An arginine sits in the middle of this site, on a helix, with more arginines to one side and, to the other, a nonpolar patch edged by exposed loop backbone. The target is a DUF1273 family protein from Actinomycetota (possibly just one domain of it), and the binder was a helical minibinder of 64 residues. The structures and binding effects here were a prediction model's presumably reasonable guesses, and none was measured.

Target sequence: MTIVGFTGHQSLSAPTVGLVVSALRAELAEVGEPLVGICSLAVGADQLFAREVLRCRGSLRVVVPSAGYRTTFADDDRPEYDRLLARAQQHRVLAYPTPSEEAYLAAGHAIVDSSDVLLAVWDGAPAAGLGGTGDIVAYARARGIETRVVWPVGAGRV

Starting binder: QNEEEEEEEYDMLMDILYILKQKLKEIQAENAESNNKDAEEAEIIIEILIIIIEIYLKEMEKQQ

Predicted starting complex, target first:
Amino acid sequence: MTIVGFTGHQSLSAPTVGLVVSALRAELAEVGEPLVGICSLAVGADQLFAREVLRCRGSLRVVVPSAGYRTTFADDDRPEYDRLLARAQQHRVLAYPTPSEEAYLAAGHAIVDSSDVLLAVWDGAPAAGLGGTGDIVAYARARGIETRVVWPVGAGRV
Amino acid sequence: QNEEEEEEEYDMLMDILYILKQKLKEIQAENAESNNKDAEEAEIIIEILIIIIEIYLKEMEKQQ
């Protein structure tokens, strides 16, 4: 059983999405069965990863950063979050009463600490706020967790 | 069996929907910089495709 933690950008350019889905598929196929994927189901790369884990017949686990995390999603984004969360084998809600950058950082740490490998959809830029993709990659590298960065040639953000 | 196929189709459509939404943002940024008729037509087409996919996804939800 291989546990793959995930972190990634929430905004990707349209051509980047297809490249990332293909690259994630290749990475998860290399891991093989049994596969577990762990993420927080953020809009963007997280949800691309989550859907790909389920397509590969892997088990999805979710770390919810705080109570009220769902309220940070736009109304139109909540149904897909709910659908993916319901498909997860299990989820854990961290002991933060409200959404915050501290909660997001703690969620990223929990994902890394539970993982055999971190897969990151990351352009290499420093995080704009606490708990962004760059912070989680830095944490994983500092802990000696194998980290694989997925940023295909031609990838970009919006 | 049918439920698995429907979930796979739903997942594929959600990936496509995300692509279209990201493309819409890019076109809208271009339109804000110019009065390009082709970019305005592309925006309308993408908006229609998004609506069609959203309607189809809603129909799939009713069958669950």

The binder lay against the target with its first helix. Its acidic N-terminal stretch faced target Arg51, the central arginine, along with Arg55, Arg57, Arg83 and Arg87. Farther along, binder Tyr18, Gln22 and Glu26 hydrogen-bonded to the target's backbone. Each step was built on and compared with the reference, meaning the best design so far, and all substitutions were in the binder.

## Step 1: D11I/Q22M

Binder Asp11 had rested on target Arg51 and formed salt bridges with Arg83 and Arg87, close to the like charge of Glu80. Binder Gln22 had hydrogen-bonded to the backbone of target Leu12 and touched Ala14. Predicted binding after D11I/Q22M deteriorated sharply.

The variant could not be placed reliably, so there were no new contacts to read. Methionine cannot replace an amide's hydrogen bonding, and isoleucine cannot form salt bridges, so either loss could have contributed.

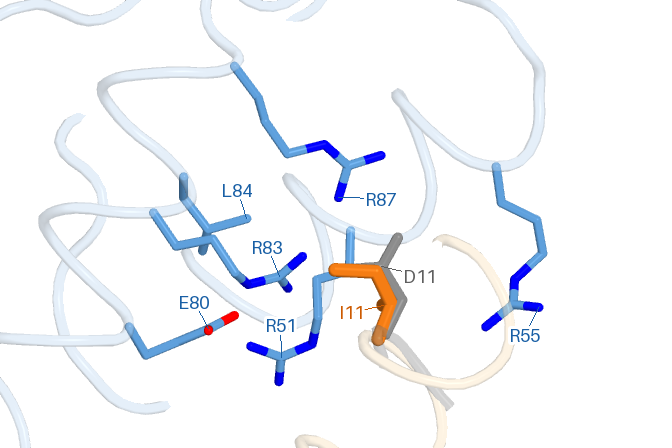
D11I overlaid on the earlier design's pose, with the old side chain gray, the new one orange and target residues, including Arg51, Glu80, Arg83 and Arg87, blue. Each close-up shows one of several predicted models, with close polar atoms joined by dashes; the discussion ignores those that don't recur across predictions.

## Step 2: E8D/M14Y/E40D

Binder Glu8 had paired with target Arg57, and binder Met14 had lain against target Arg51 and Glu80. Glu40, on the binder's second helix, had no lasting contact. The E8D/M14Y/E40D variant showed essentially unchanged predicted binding.

The new Asp8 kept the salt bridge, Asp40 stayed uninvolved, and Tyr14 extended methionine's contacts to target Arg83. That added contact brought no evident gain.

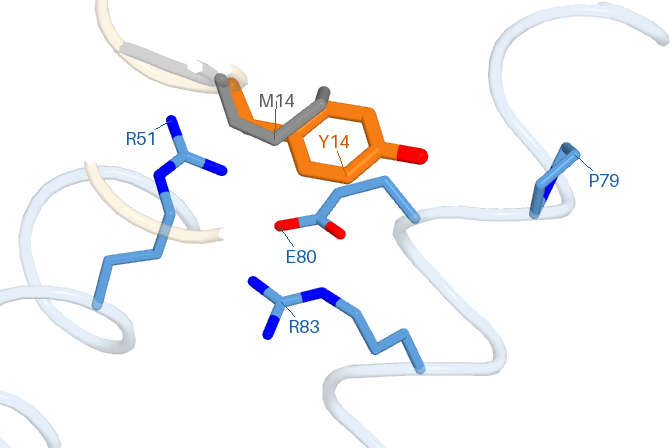
M14Y beside target Arg51, Pro79, Glu80 and Arg83.

## Step 3: M14Y/A29Q

Binder Met14, against target Arg51 and Glu80, was replaced again, now together with binder Ala29, which had no steady partner. If I had to sum up the prediction for M14Y/A29Q in a word, it'd be neutral.

The tyrosine again reached target Arg83, and the glutamine only grazed target Val158. Binder Tyr18 added contacts with target Leu12 and Val43, and binder Lys21 paired with target Asp76. M14Y apparently did little in this background.

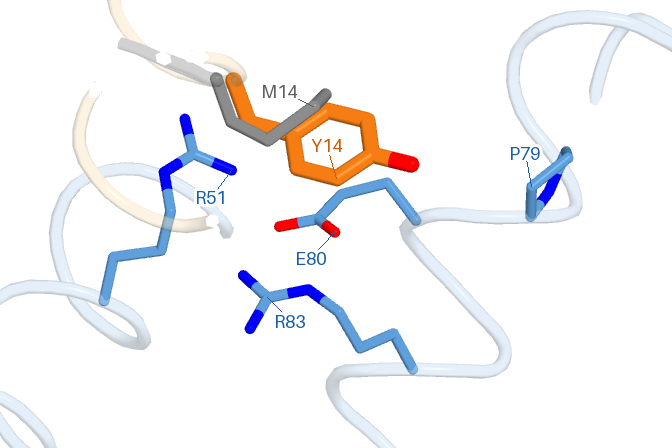
M14Y with target Arg51, Glu80 and Arg83 around it.

## Step 4: Y10E/D11S/M14Q

Binder Tyr10 had leaned on target Arg83, Asp11 had bridged to target Arg83 and Arg87, and Met14 had covered target Arg51 and Glu80. Y10E/D11S/M14Q was predicted to be unfavorable for binding.

The new Glu10 formed a salt bridge with target Arg83 and Gln14 a hydrogen bond to target Glu80, while binder Ser11 touched only target Arg51. Binder Asp15 lost its pairing with target Arg55. Polar groups must shed water to make such bonds, so the new ones may not have repaid the lost packing and salt bridges.

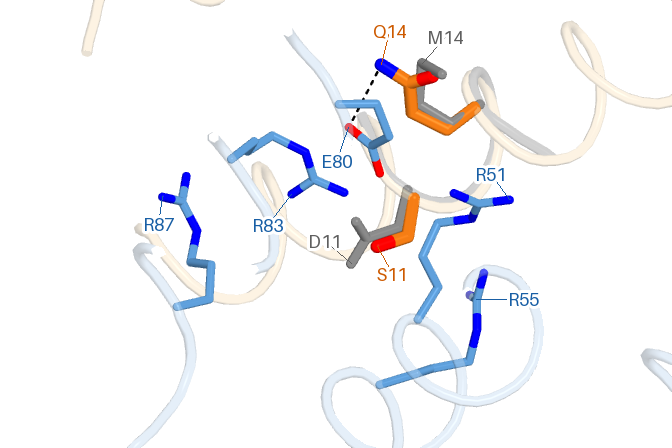
D11S and M14Q among target Arg51, Glu80, Arg83 and Arg87.

## Step 5: D11I/M14Y/E54K

The reference was still the starting binder, whose Asp11 and Met14 sat by target Arg51 and Glu80, and whose Glu54, on the second helix, had no stable contact. Modelled binding after D11I/M14Y/E54K improved, and this became the reference.

Binder Ile11 lay against target Arg51 and Arg55, Tyr14 against target Arg51, Glu80 and Arg83, and Lys54 formed a salt bridge with target Asp76. Binder Glu7 also reached target Leu54, and Tyr18 gained target Leu12 and Val43.

Arginine has a hydrocarbon stem that isoleucine can pack against, and removing the aspartate plausibly eased repulsion from target Glu80. The lysine may have helped as well, so the credit could not be divided. In hindsight, Q22M became the stronger suspect in step 1.

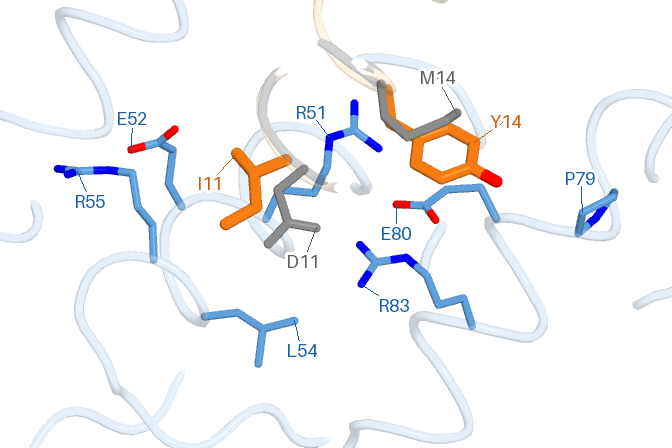
D11I and M14Y near target Arg51, Arg55, Glu80 and Arg83.

## Step 6: Y10L/Y14H/Y18F

Binder Tyr10 and Tyr14 had both touched target Arg83. Binder Tyr18 had nestled among target Leu12, Val17, Val43, Gly44 and Leu48, hydrogen-bonding to the backbone of Gln10 and Leu12. The Y10L/Y14H/Y18F variant showed reduced binding in the prediction.

Binder Leu10 still touched target Arg83, and His14 hydrogen-bonded to target Glu80 and Arg83. Binder Phe18 kept only target Val17, Gly44 and Leu48. Without the hydroxyl, the backbone hydrogen bonds were gone, a likely cost though not an isolated one.

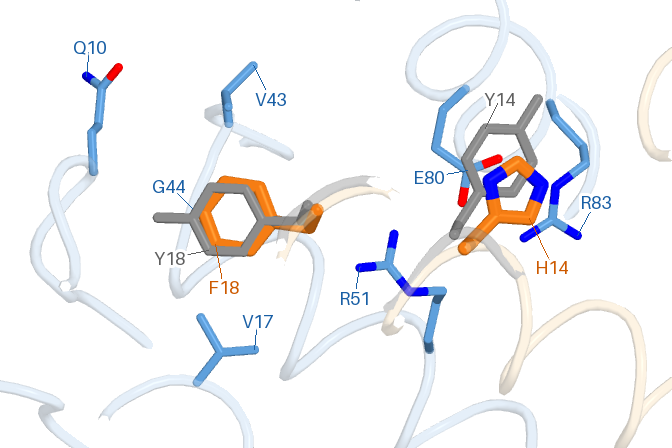
Y18F and Y14H with target Gln10, Val17, Gly44, Glu80 and Arg83.

## Step 7: E4M/Y14F

Binder Glu4 had formed a salt bridge with target Arg57, and Tyr14 had spanned target Arg51, Glu80 and Arg83. In a word, the prediction for E4M/Y14F was worse, and by a wide margin.

The methionine only brushed target Arg57. The phenylalanine kept the tyrosine's partners, but binder Glu7 lost target Leu54 and Arg83, and Tyr18 lost target Leu12. Weaker anchoring of the helix's N-terminal end was one possible cause, and the missing hydroxyl another.

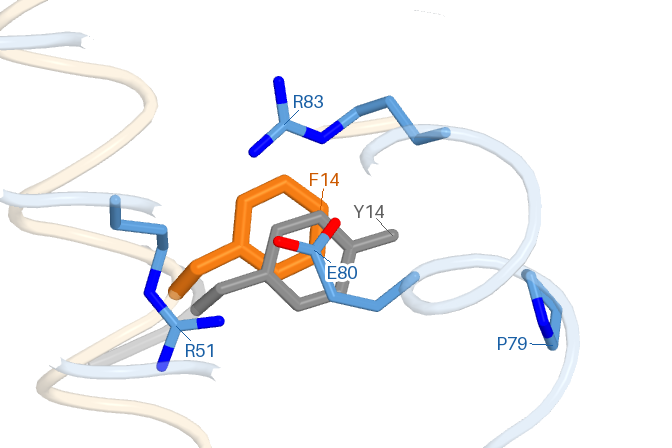
Y14F beside target Arg51, Pro79, Glu80 and Arg83.

## Step 8: E8D/Y10R

In the reference, binder Glu8 rested on target Arg55 and Tyr10 on target Arg83. E8D/Y10R was unfavorable for computed binding.

The aspartate paired with target Arg57, while the new arginine put its positive charge right beside target Arg83. Binder Tyr18 also lost target Leu12 and Val43. Since E8D had been tolerated in step 2, I suspected repulsion between the arginines.

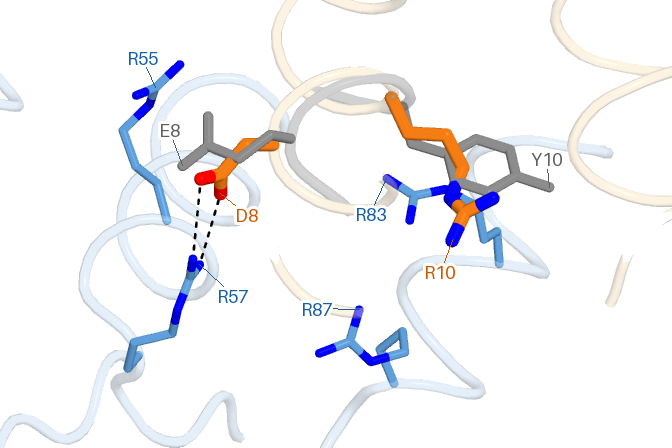
Y10R and E8D facing target Arg55, Arg57, Arg83 and Arg87.

## Step 9: E7R/I11V

Binder Glu7 had touched target Leu54 and bridged to Arg83 and Arg87, while binder Ile11 had lain on target Arg51 and Arg55. Expected binding after E7R/I11V deteriorated greatly.

Binder Arg7 moved to target Arg55, hydrogen-bonding to its backbone, and came close to the like charge of Arg57. The valine kept isoleucine's partners, so the charge reversal and its lost salt bridges seemed the likelier cause.

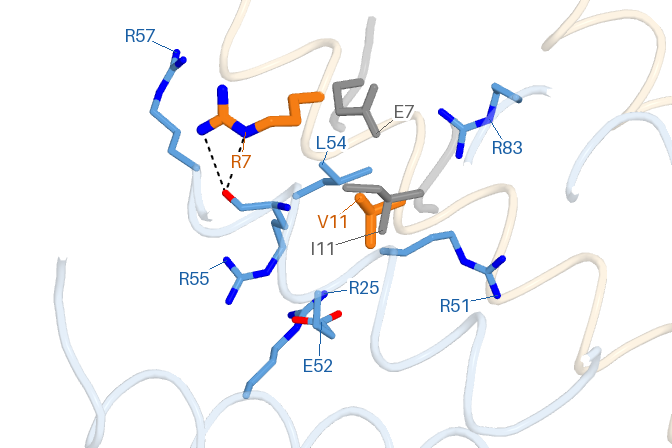
E7R and I11V near target Arg51, Leu54, Arg55, Arg57 and Arg83.

## Step 10: E7K/Y10Q/K23W

Binder Glu7 had paired with target Arg83 and Arg87, Tyr10 had leaned on target Arg83, and Lys23 had touched target Ala14. The E7K/Y10Q/K23W variant showed much reduced predicted binding.

The tryptophan still touched target Ala14, but neither the lysine nor the glutamine held on to the target. A new hydrogen bond from binder Tyr14 to target Arg83 apparently did not compensate. As in step 9, a positive charge at binder position 7 looked poorly suited to the arginine cluster.

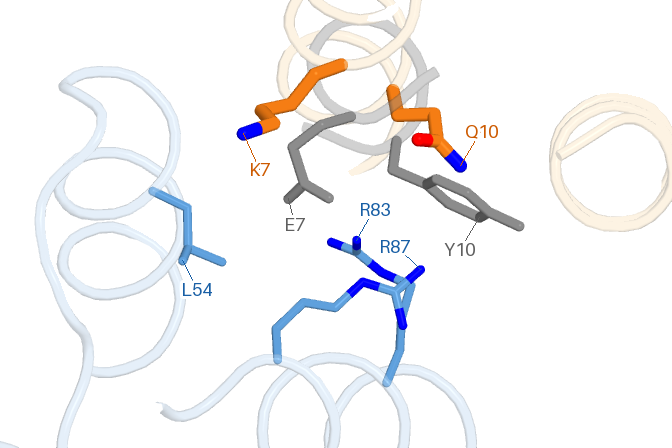
E7K and Y10Q with target Leu54, Arg83 and Arg87.

## Step 11: Y10P/K54L

Binder Tyr10 had rested on target Arg83, and Lys54 had paired with target Asp76. My short verdict on the prediction for Y10P/K54L would be far worse.

Neither new residue made a lasting contact, and binder Glu7 lost target Leu54 and Arg83. Proline lacks the backbone NH that a helix needs, so it may have distorted this stretch, adding to the loss of the lysine's salt bridge.

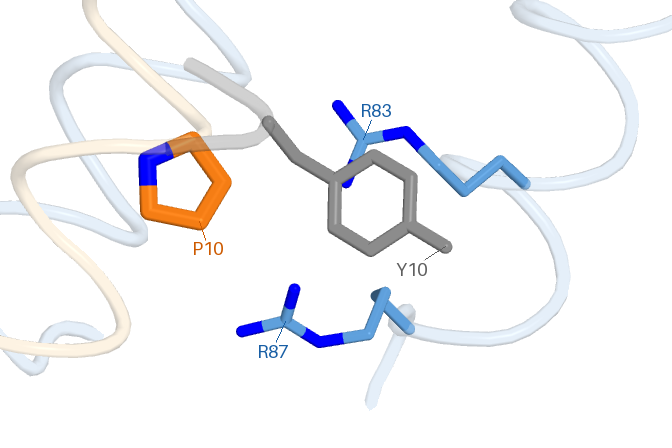
Y10P opposite target Arg83 and Arg87.

## Step 12: Y10R/I11S

Binder Tyr10 had covered target Arg83, and Ile11 had covered target Arg51 and Arg55. Y10R/I11S was modelled as unfavorable for binding.

The arginine again sat against the like charge of target Arg83, and the serine reached only target Arg51. Repulsion and the loss of nonpolar surface could both have mattered, consistent with steps 4 and 8.

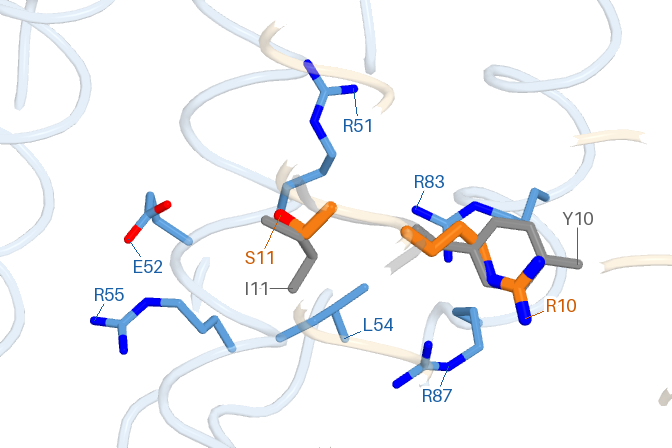
I11S and Y10R among target Arg51, Arg55, Arg83 and Arg87.

## Step 13: E4Y/Y14F/D15M

Binder Glu4 had paired with target Arg57, and Tyr14 had touched target Arg51, Glu80 and Arg83. Binder Asp15 had bridged to target Arg51 despite nearby Glu52. Computed binding after E4Y/Y14F/D15M deteriorated severely.

The new tyrosine found no steady partner, the phenylalanine kept only target Glu80, and the methionine merely skimmed target Val17, Val21, Leu48 and Arg51. Because phenylalanine had kept its contacts in step 7, I inferred that binder Asp15 might help hold target Arg51 against the ring. Both Y14F variants also removed binder Glu4, so those effects remained entangled.

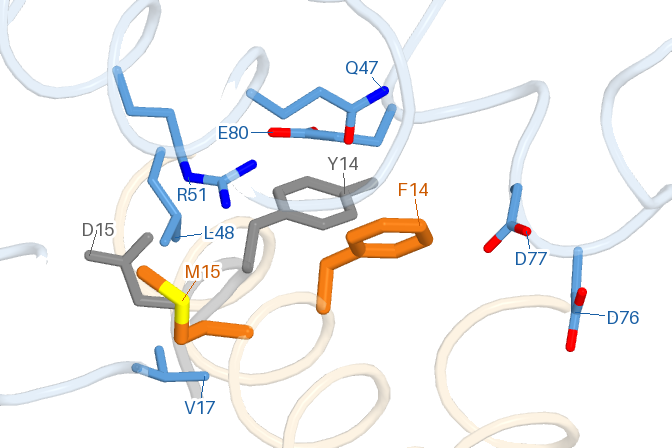
Y14F and D15M near target Val17, Leu48, Arg51 and Glu80.

## Step 14: E4Q/E7Q/E8L

Binder Glu4 had bridged to target Arg57 and Glu7 to target Arg83 and Arg87, while Glu8 had rested on target Arg55. The E4Q/E7Q/E8L variant showed about the same predicted binding, and the reference stayed.

Binder Gln4 touched target Arg57 and hydrogen-bonded to the backbone of Arg55. Binder Gln7 kept target Leu54 and hydrogen-bonded to Arg83, and the leucine lay on target Arg55. Negative charge here thus seemed dispensable when hydrogen bonds and packing took its place.

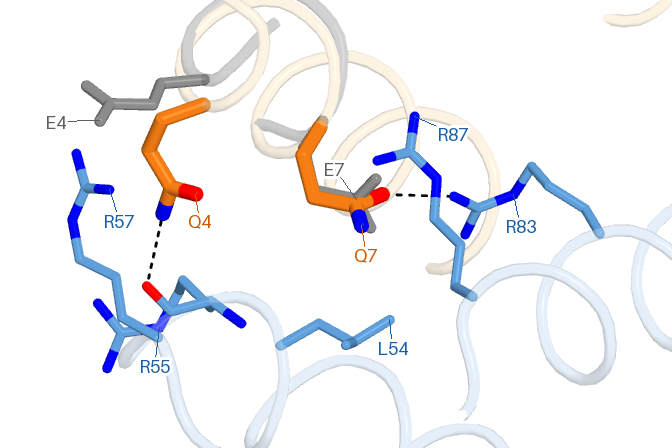
E7Q and E4Q with target Leu54, Arg55, Arg57 and Arg83.

## Step 15: E8D/I19Y

Binder Glu8 had touched target Arg55, and Ile19 had touched target Val17. If I had to give the prediction for E8D/I19Y one word, it'd be better. Both substitutions joined the reference.

The aspartate paired with target Arg57, and the tyrosine spread across target Ala14 and Val17. Binder Glu7 added packing against target Arg87, and Ile11 against target Leu54. The larger ring plausibly covered more of the nonpolar patch. E8D had also appeared in neutral and weaker variants, which hinted at I19Y as the cause, but neither was tested alone.

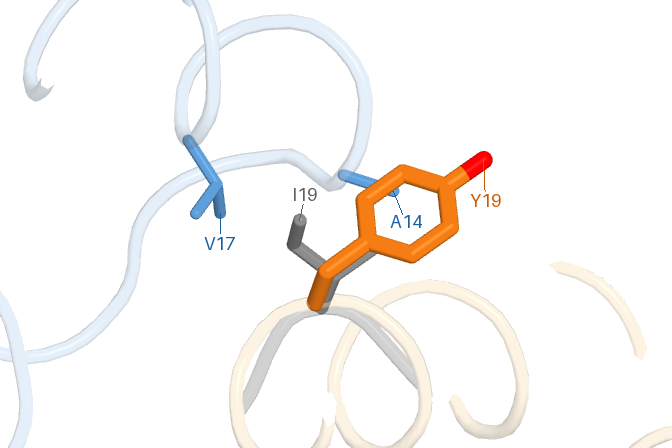
I19Y beside target Ala14 and Val17.

## Step 16: M12D/A29Q

Neither Met12 nor Ala29 of the binder had been in steady contact with the target. M12D/A29Q was predicted to be unfavorable for binding.

The aspartate gained a salt bridge with target Arg55 and the glutamine stayed free, while binder Glu7 lost its packing against target Leu54 and Arg87. These contacts did not clearly explain the decline. Aspartate's low helix propensity was one possibility.

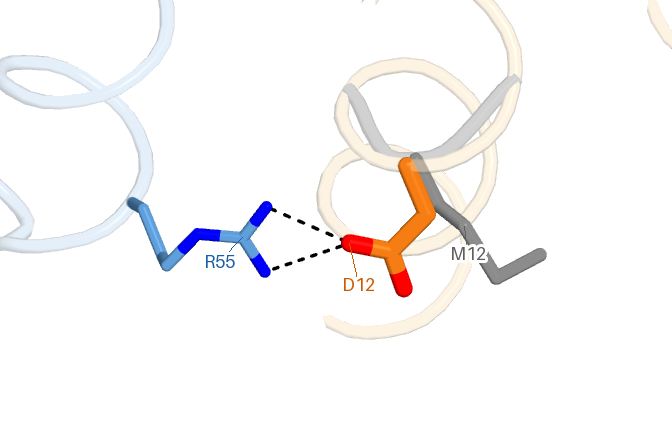
M12D next to target Arg55.

## What the target wants

The best design came from step 15. It carried E8D/D11I/M14Y/I19Y/E54K, had a confidently modelled interface, and was predicted to bind far better than the start.

Final binder: QNEEEEEDEYIMLYDILYYLKQKLKEIQAENAESNNKDAEEAEIIIEILIIIIKIYLKEMEKQQ

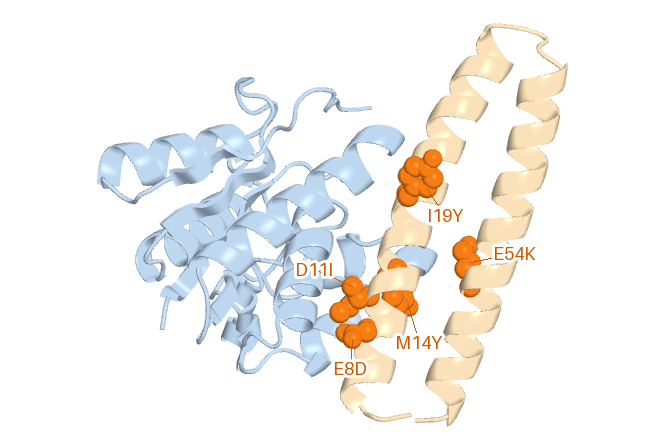
The whole final complex, with the target pale blue, the binder pale orange and the side chains that differ from the start as orange spheres.

Along the target's arginines, the predictions favored acids at binder positions 4, 7 and 8, though glutamines at 4 and 7 with leucine at 8 did about as well. In the middle they favored binder Tyr10, Ile11 and Tyr14 lying against arginine side chains, with Asp15 paired to target Arg51. At the nonpolar patch they favored binder Tyr18, which combined packing with backbone hydrogen bonds, and Tyr19 beside it. Binder Gln22 and Glu26 held further target backbone, and Lys21 and Lys54 met target Asp76, although positions 21 and 26 were never varied.

The predictions disfavored variants with a positive charge at binder position 7 or 10, proline at 10, serine at 11, aspartate at 12, phenylalanine at 14 or 18, methionine at 4, 15 or 22, or tyrosine at 4. Every step combined substitutions, so each of these preferences remained an inference.